Student: What is the target, and where does the binder sit on it?

Tutor: It is a Tol-Pal system-associated acyl-CoA thioesterase from Halomonadaceae. The site combines a beta strand, available for backbone pairing, with the face of a neighboring helix.

Student: The target sequence is: MTFEIPLTVYIEDTDAGGIVYHARYLHYMERARTEWLRKHGFTQQALMERNIQLVVSGLSCRYRQPARLDEQLSVTAAVTAVSHCSATFEQQVMRSDVLLLSARVDIACIEATRSRPVRWPMPLRLALDQTVANQ

The starting design, a minibinder of 66 residues, is: MKPGPTEAERELMRGKTVDEVRELARSGALPSDRIVDVFEFRGLTVTVFRVPDAPLAYDVVAFAPR

In silico complex, binder last:
């Protein structure tokens, strides 16, 4: 199963030539992961109230073609690996059926106040496991 | 697979700040001719590499500093 969100390229995302800045794609992918969490019953606020923060520990991606002003994009998020304190997302940015960017994003589950690894809350761990099994 | 930073280059960048990666590029430990940008995103150091045969394509890696 591939989770995705729609988004529109706004002028604030682009340089003078109408090309999306490299950093904006990272924001797009973060929105998709945030909405993935929401779909599974977890907001960022609710996690923080439980003293949990999900942070990117590493990211690698290939930008294949630029996105441009006013284009309609789809940003995917799929969990491909889960450990006790981490997970890997594979994400794509698409324009219709054209792949613009593919990425691997490593996420660490940490205790917010001390910035050290903690185990996933059980309901979230189950969601992560279930998503991996369906793939 | 694909052009991009080698595993050795990835290991050099792991745990580094923006300034440290820029210094590695300046010193020649990282390939300054292939690096087009280094910046911070949400506490990560992000490095953007040119893909030699694809002028609109880039390889991007990001690591948390130590």
């Amino acid at each position: 199963m591939t989770f995705e969100i729609p988004l529109t390229v706004y002028i604030e995302d682009t340089d003078a030539g109408g090309i999306v800045y490299h950093a904006r794609y990272l924001h797009y992918m973060e929105r998709a992961r945030t909405e993935w969490l929401r779909k599974h019953g977890f907001t960022q606020q609710a996690l923080m109230e439980r003293n949990i923060q999900l942070v990117v520990s590493g990211l690698s991606c290939r930008y294949r073609q630029p996105a441009r002003l006013d284009e309609q994009l789809s940003v995917t998020a799929a969990v491909t690996a889960v450990s006790h304190c981490s997970a890997t997302f594979e994400q794509q940015v698409m324009r219709s059926d054209v792949l613009l960017l593919s990425a691997r994003v490593d996420i660490a589950c940490i205790e917010a106040t001390r910035s050290r690894p903690v185990r996933w809350p059980m309901p979230l761990r189950l969601a992560l496991d279930q998503t991996v099994a369906n793939q | 697979m694909k052009p991009g930073p080698t595993e050795a280059e990835r290991e050099l960048m792991r745990g580094k700040t923006v300034d440290e990666v820029r210094e590695l590029a300046r010193s020649g430990a990282l390939p300054s001719d292939r690096i087009v940008d280094v910046f911070e995103f949400r506490g990560l150091t992000v490095t953007v590499f040119r893909v030699p045969d694809a002028p609109l394509a880039y390889d991007v890696v990001a690591f948390a500093p130590r």

How is each mutant judged?

Tutor: All structures and binding outcomes here are computed predictions, not measurements. Each mutant is compared with the template, the best design so far. At the start, the binder's third strand pairs with target Leu59, Cys61 and Tyr63, while its first two strands reach toward the helix.

Student: What does phenylalanine 41 to tyrosine do to the binder?

Tutor: Phe41, on the first strand, rests against target Leu26 and His27. The mutant scores level with the template and is not kept. Tyrosine preserves that packing and adds hydrogen bonds to target Glu30 and the Leu26 backbone, which may only repay the cost of taking its hydroxyl out of water.

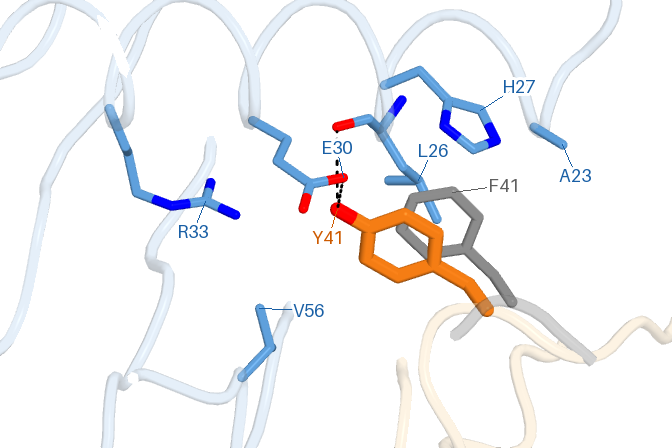
Phenylalanine 41 to tyrosine, with the old side chain gray, the new one orange, and target residues including Leu26, His27 and Glu30 blue. Dashes in these pictures mark polar contacts in a single prediction; the text goes by what most predictions agree on, which may be fewer bonds.

Student: And tyrosine 58 to threonine?

Tutor: Tyr58, on the third strand, lies against target His22 and Tyr63 and pairs with the Tyr63 backbone. The predicted effect is neutral, so the template stays. Threonine keeps the backbone bond and hydrogen bonds to His22, perhaps offsetting the lost ring packing.

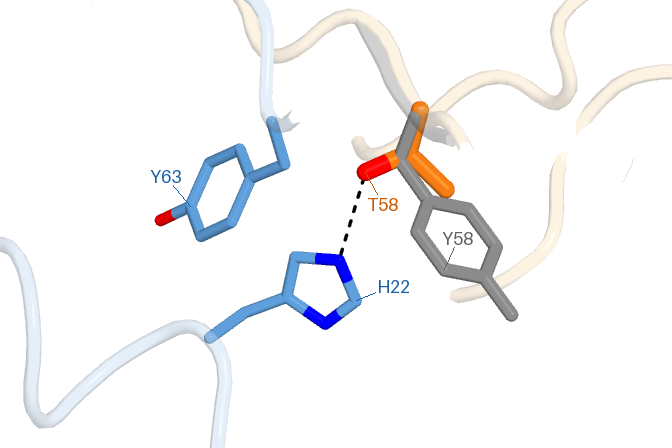
Tyrosine 58 to threonine, beside target His22 and Tyr63.

Student: What about combining phenylalanine 39 to leucine, phenylalanine 41 to histidine, tyrosine 58 to phenylalanine and alanine 62 to glutamine?

Tutor: Phe39, on the first strand, touches target Ala23, and Ala62, on the third, packs and pairs with target Leu59. Phe41 and Tyr58 sit as described. This mutant is inferior by the score and is dropped. It has no reliably modelled placement, so neither a contact nor a single substitution can be blamed.

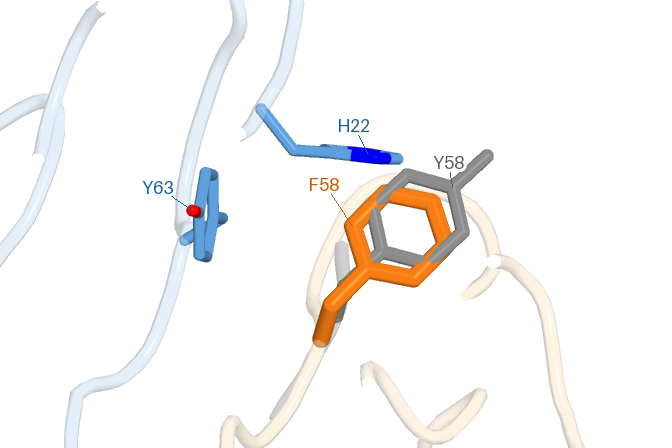
Tyrosine 58 to phenylalanine, one of the combined substitutions, with target His22 and Tyr63.

Student: How does valine 46 to alanine fare?

Tutor: Val46, on the second strand, contacts target Leu26. Predicted binding is about unchanged, and valine stays. Alanine makes no lasting contact, but binder Phe41 now reaches target Leu59, which may compensate.

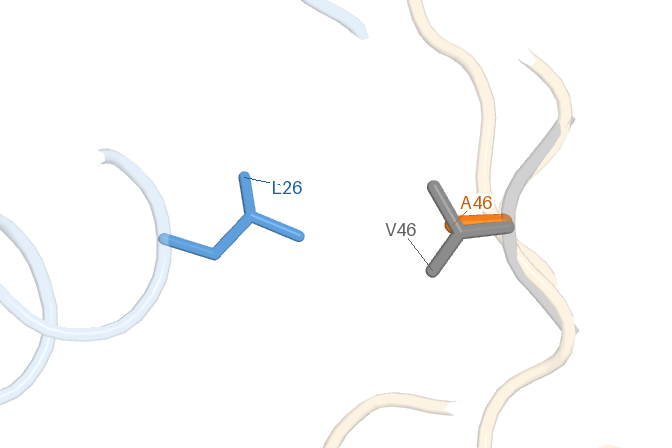
Valine 46 to alanine, near target Leu26.

Student: What happens with aspartate 37 to glutamate?

Tutor: Asp37 sits on the first strand without a consistent target partner. The mutant is predicted to bind more tightly and becomes the template. Glu37 hydrogen bonds to target His22, probably because the extra methylene brings the carboxylate within reach.

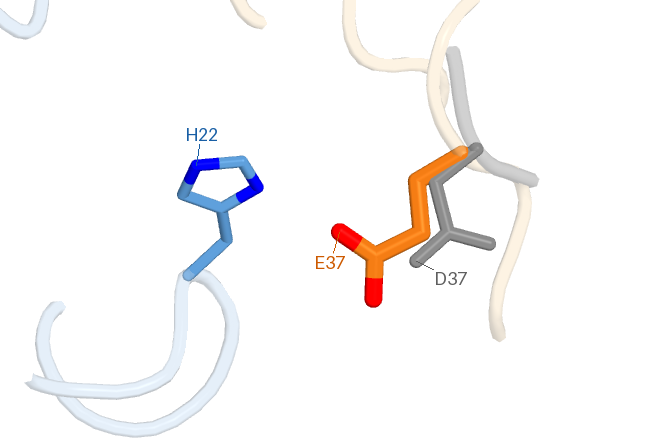
Aspartate 37 to glutamate, with target His22.

Student: And leucine 44 to valine?

Tutor: Leu44, on the second strand, leans on target Val56. This mutant scores above the template and is carried forward, along with Glu37. Valine only grazes Val56, but binder Ala64 now packs against target Ser57 and bonds to its backbone, while binder Asp59 loses its packing against target Arg62. The shorter side chain plausibly lets the strand pairing extend.

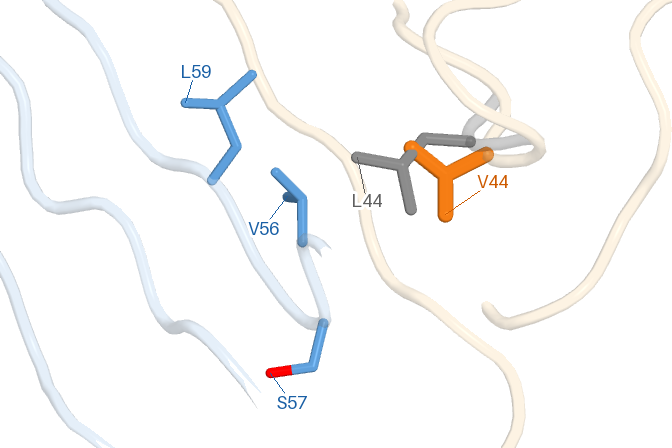
Leucine 44 to valine, near target Val56, Ser57 and Leu59.

Student: Suppose we combine lysine 2 to serine, aspartate 19 to glutamate, leucine 56 to aspartate and alanine 57 to glutamine?

Tutor: Lys2, in a loop, and Asp19, in the second helix, have no stable target contact. In the loop before the third strand, Leu56 brushes target Tyr63, Arg64 and Gln65, and Ala57 brushes Arg62, Tyr63 and Arg64. The predicted effect is positive, and all four enter the template. Gln57 packs against Arg64, Asp56 skims Tyr63 and Arg64, Ser2 skims Arg62, and Glu19 has no partner. The new packing may help, as may a more negative charge near the target's arginines, but the contributions cannot be separated.

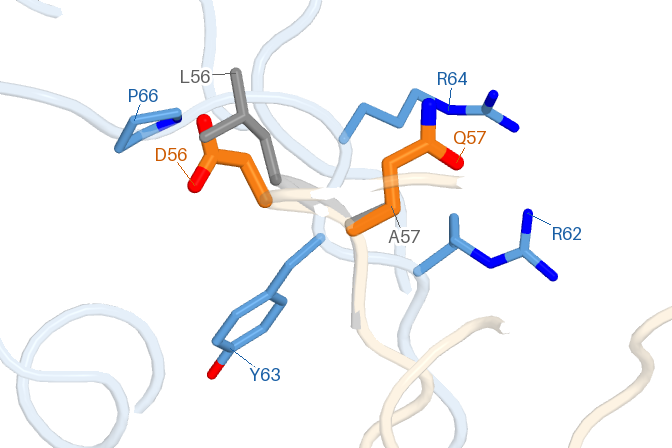
Alanine 57 to glutamine and leucine 56 to aspartate, with target Arg62, Tyr63, Arg64 and Pro66.

Student: What does methionine 13 to valine do?

Tutor: Met13, in the first helix, makes no persistent contact with the target. The substitution is predicted to destabilize the complex and is discarded. Valine makes none either, yet binder Ala64 loses its hold on target Ser57, while binder Arg10 gains a hydrogen bond to target Ser60 and Val44 settles against target Val56. A beta-branched residue may disturb the helix and alter how it supports the sheet.

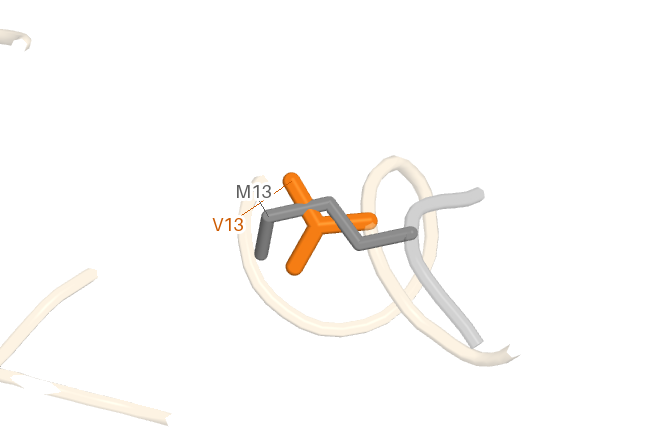
Methionine 13 to valine, with no target residue close enough to draw.

Student: And serine 27 to threonine?

Tutor: Ser27 is in the binder's second helix, away from the target. The mutant scores about the same, and serine remains. Threonine is likewise out of reach.

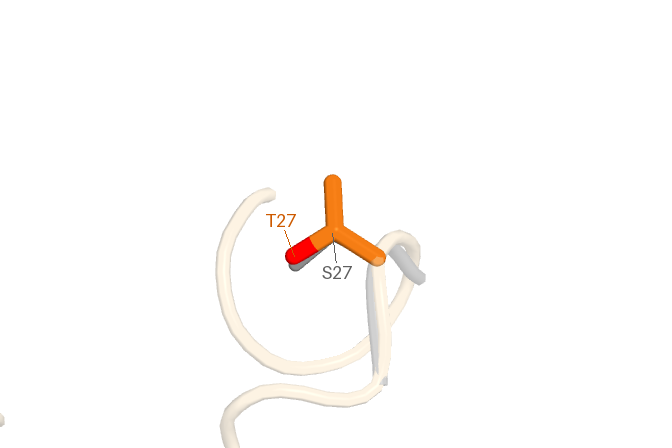
Serine 27 to threonine, with no target residue nearby.

Student: How about glutamate 9 to aspartate?

Tutor: Glu9, in the first helix, does not engage the target. The predicted effect is neutral, leaving the template as it is. Aspartate keeps the charge and also stays clear of the interface.

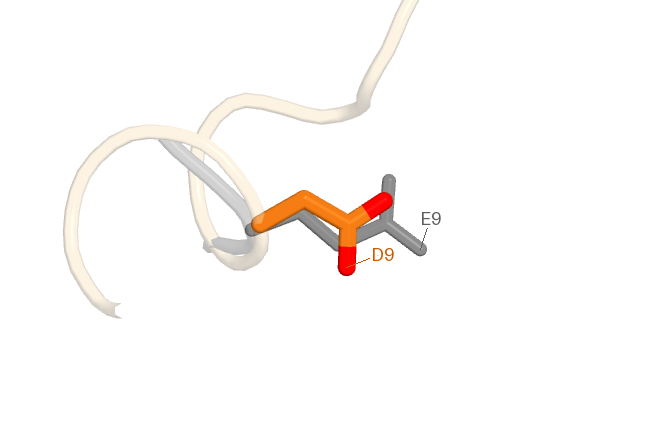
Glutamate 9 to aspartate, with no target residue in range.

Student: What comes of valine 48 to leucine?

Tutor: Val48, on the second strand, sits against target His22. The mutant is predicted to bind much more weakly and is rejected. Leucine still touches His22, so the contacts do not explain the drop. Possibly the space is too tight for it, or the strand prefers beta-branched valine.

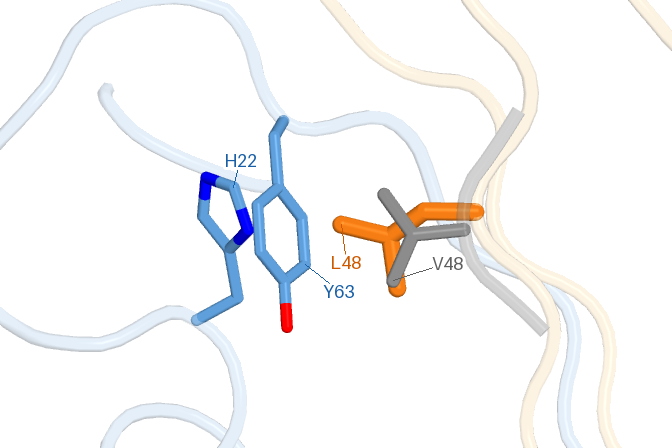
Valine 48 to leucine, beside target His22 and Tyr63.

Student: And valine 60 to isoleucine?

Tutor: Val60, on the third strand, pairs with the backbone of target Cys61 and packs against Tyr63. This mutant scores below the template, so valine is retained. Isoleucine keeps the backbone bond but packs against His22 and Cys61 instead of Tyr63, suggesting that the added methyl forces a less comfortable fit.

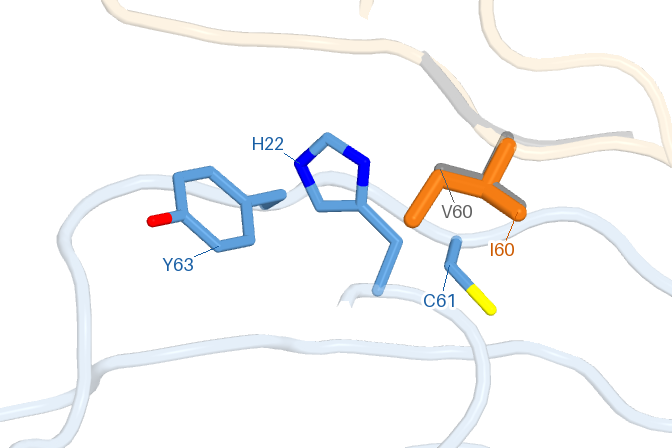
Valine 60 to isoleucine, among target His22, Cys61 and Tyr63.

Student: What about arginine 42 to lysine?

Tutor: Arg42, in the loop after the first strand, lies against target Glu30 and forms a salt bridge with it. The two designs are comparable by the score, and arginine stays. Lysine reproduces both interactions, so either positive side chain appears to serve.

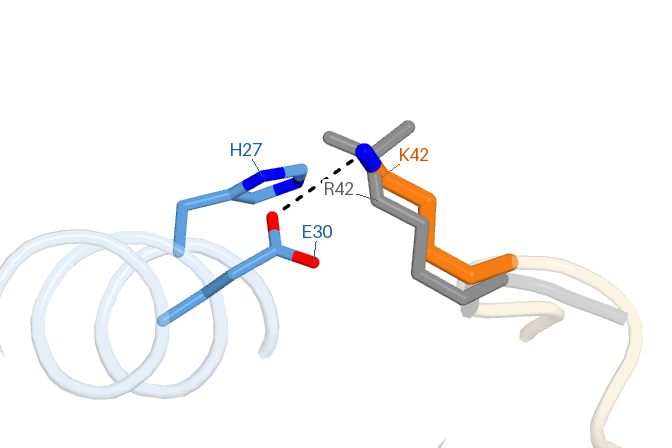
Arginine 42 to lysine, near target His27 and Glu30.

Student: How does tyrosine 58 to phenylalanine behave alone?

Tutor: In this template, Tyr58 still touches target His22 and Tyr63 and bonds to the latter's backbone. Predicted binding is essentially unchanged, and the substitution is not adopted. Phenylalanine keeps all those contacts, so the hydroxyl looks dispensable.

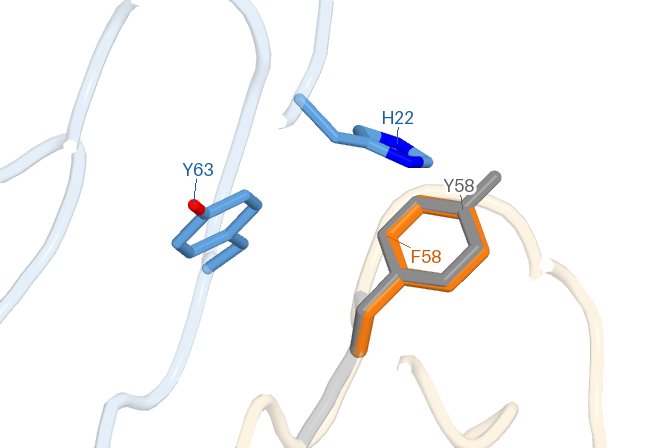
Tyrosine 58 to phenylalanine, next to target His22 and Tyr63.

Student: And phenylalanine 41 to lysine?

Tutor: Phe41 now covers target Leu26, His27 and Glu30. The mutant is far inferior by the score and is set aside. Lysine still meets Leu26 and His27, but binder Phe39 loses target His22 and Leu26, and binder Val46 also loses Leu26. Binder Arg10 and Val44 gain contacts with target Ser60 and Val56, respectively. Since tyrosine is tolerated here, a large aromatic ring probably organizes this hydrophobic patch in a way a flexible, charged chain cannot.

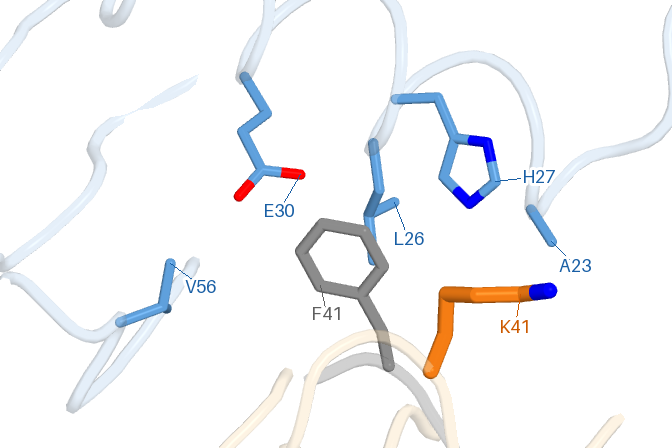
Phenylalanine 41 to lysine, with target residues including Leu26, His27 and Glu30.

Student: What if glutamate 9 to aspartate, arginine 42 to histidine, tyrosine 58 to serine and valine 61 to glutamate come together?

Tutor: Glu9 has no target partner, Arg42 bridges to target Glu30, Tyr58 engages target His22 and Tyr63, and Val61, on the third strand, lightly touches target Leu59 and Ser60. The predicted effect is negative, and the template stands. His42 hydrogen bonds to Glu30, Glu61 forms a salt bridge with target Arg62, Ser58 only grazes Tyr63, Arg64 and Pro66, and Asp9 stays distant.

The binder also shifts along the target strand: its Val60 pairs with Tyr63 instead of Cys61, and its Ala62 takes over Cys61. Binder Val46 and Gln57 lose their packing. This slip in register may outweigh the new salt bridge, though no one substitution can be held responsible.

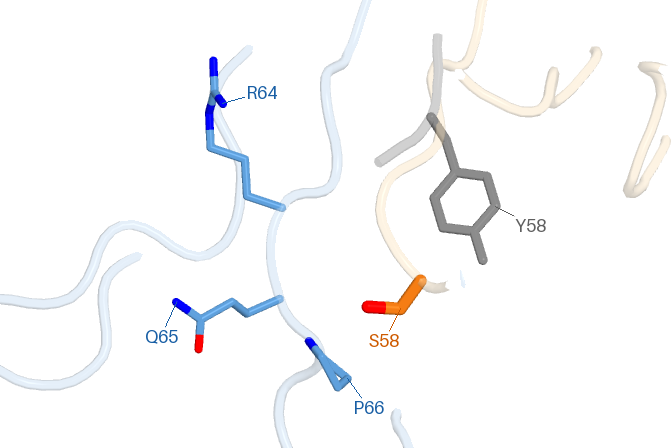
Tyrosine 58 to serine, with the old binder laid onto the new pose, near target Arg64, Gln65 and Pro66.

Student: Which design is best overall?

Tutor: The template carrying Ser2, Glu19, Glu37, Val44, Asp56 and Gln57. It scores far above the starting design, and its interface is predicted with confidence.

Its sequence is: MSPGPTEAERELMRGKTVEEVRELARSGALPSDRIVEVFEFRGVTVTVFRVPDAPDQYDVVAFAPR

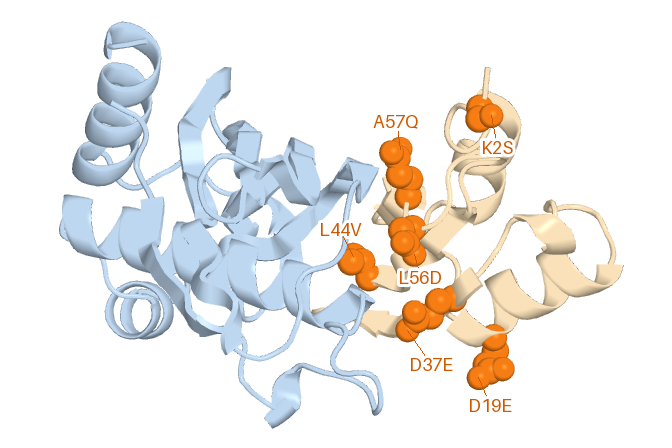
The whole final complex, with the target pale blue, the binder pale orange and side chains that differ from the start as orange spheres.

Student: So what does this target want from a binder?

Tutor: The predictions favor extended backbone pairing, with binder Tyr58, Val60, Ala62 and Ala64 opposite target Tyr63, Cys61, Leu59 and Ser57. Over the target helix they favor an aromatic ring at binder position 41, joined by Phe39 around target Leu26. Valine is preferred at binder positions 44, 48 and 60, while 46 tolerates alanine and 58 accepts threonine or phenylalanine.

Around that core, the favored design offers Glu37 to target His22, a positive residue at 42 to Glu30, Asp59 to Arg62 and Gln57 to Arg64. The predictions argue most strongly against lysine at 41 and leucine at 48, and also against isoleucine at 60, valine at 13 and the combined changes that shift the strand register.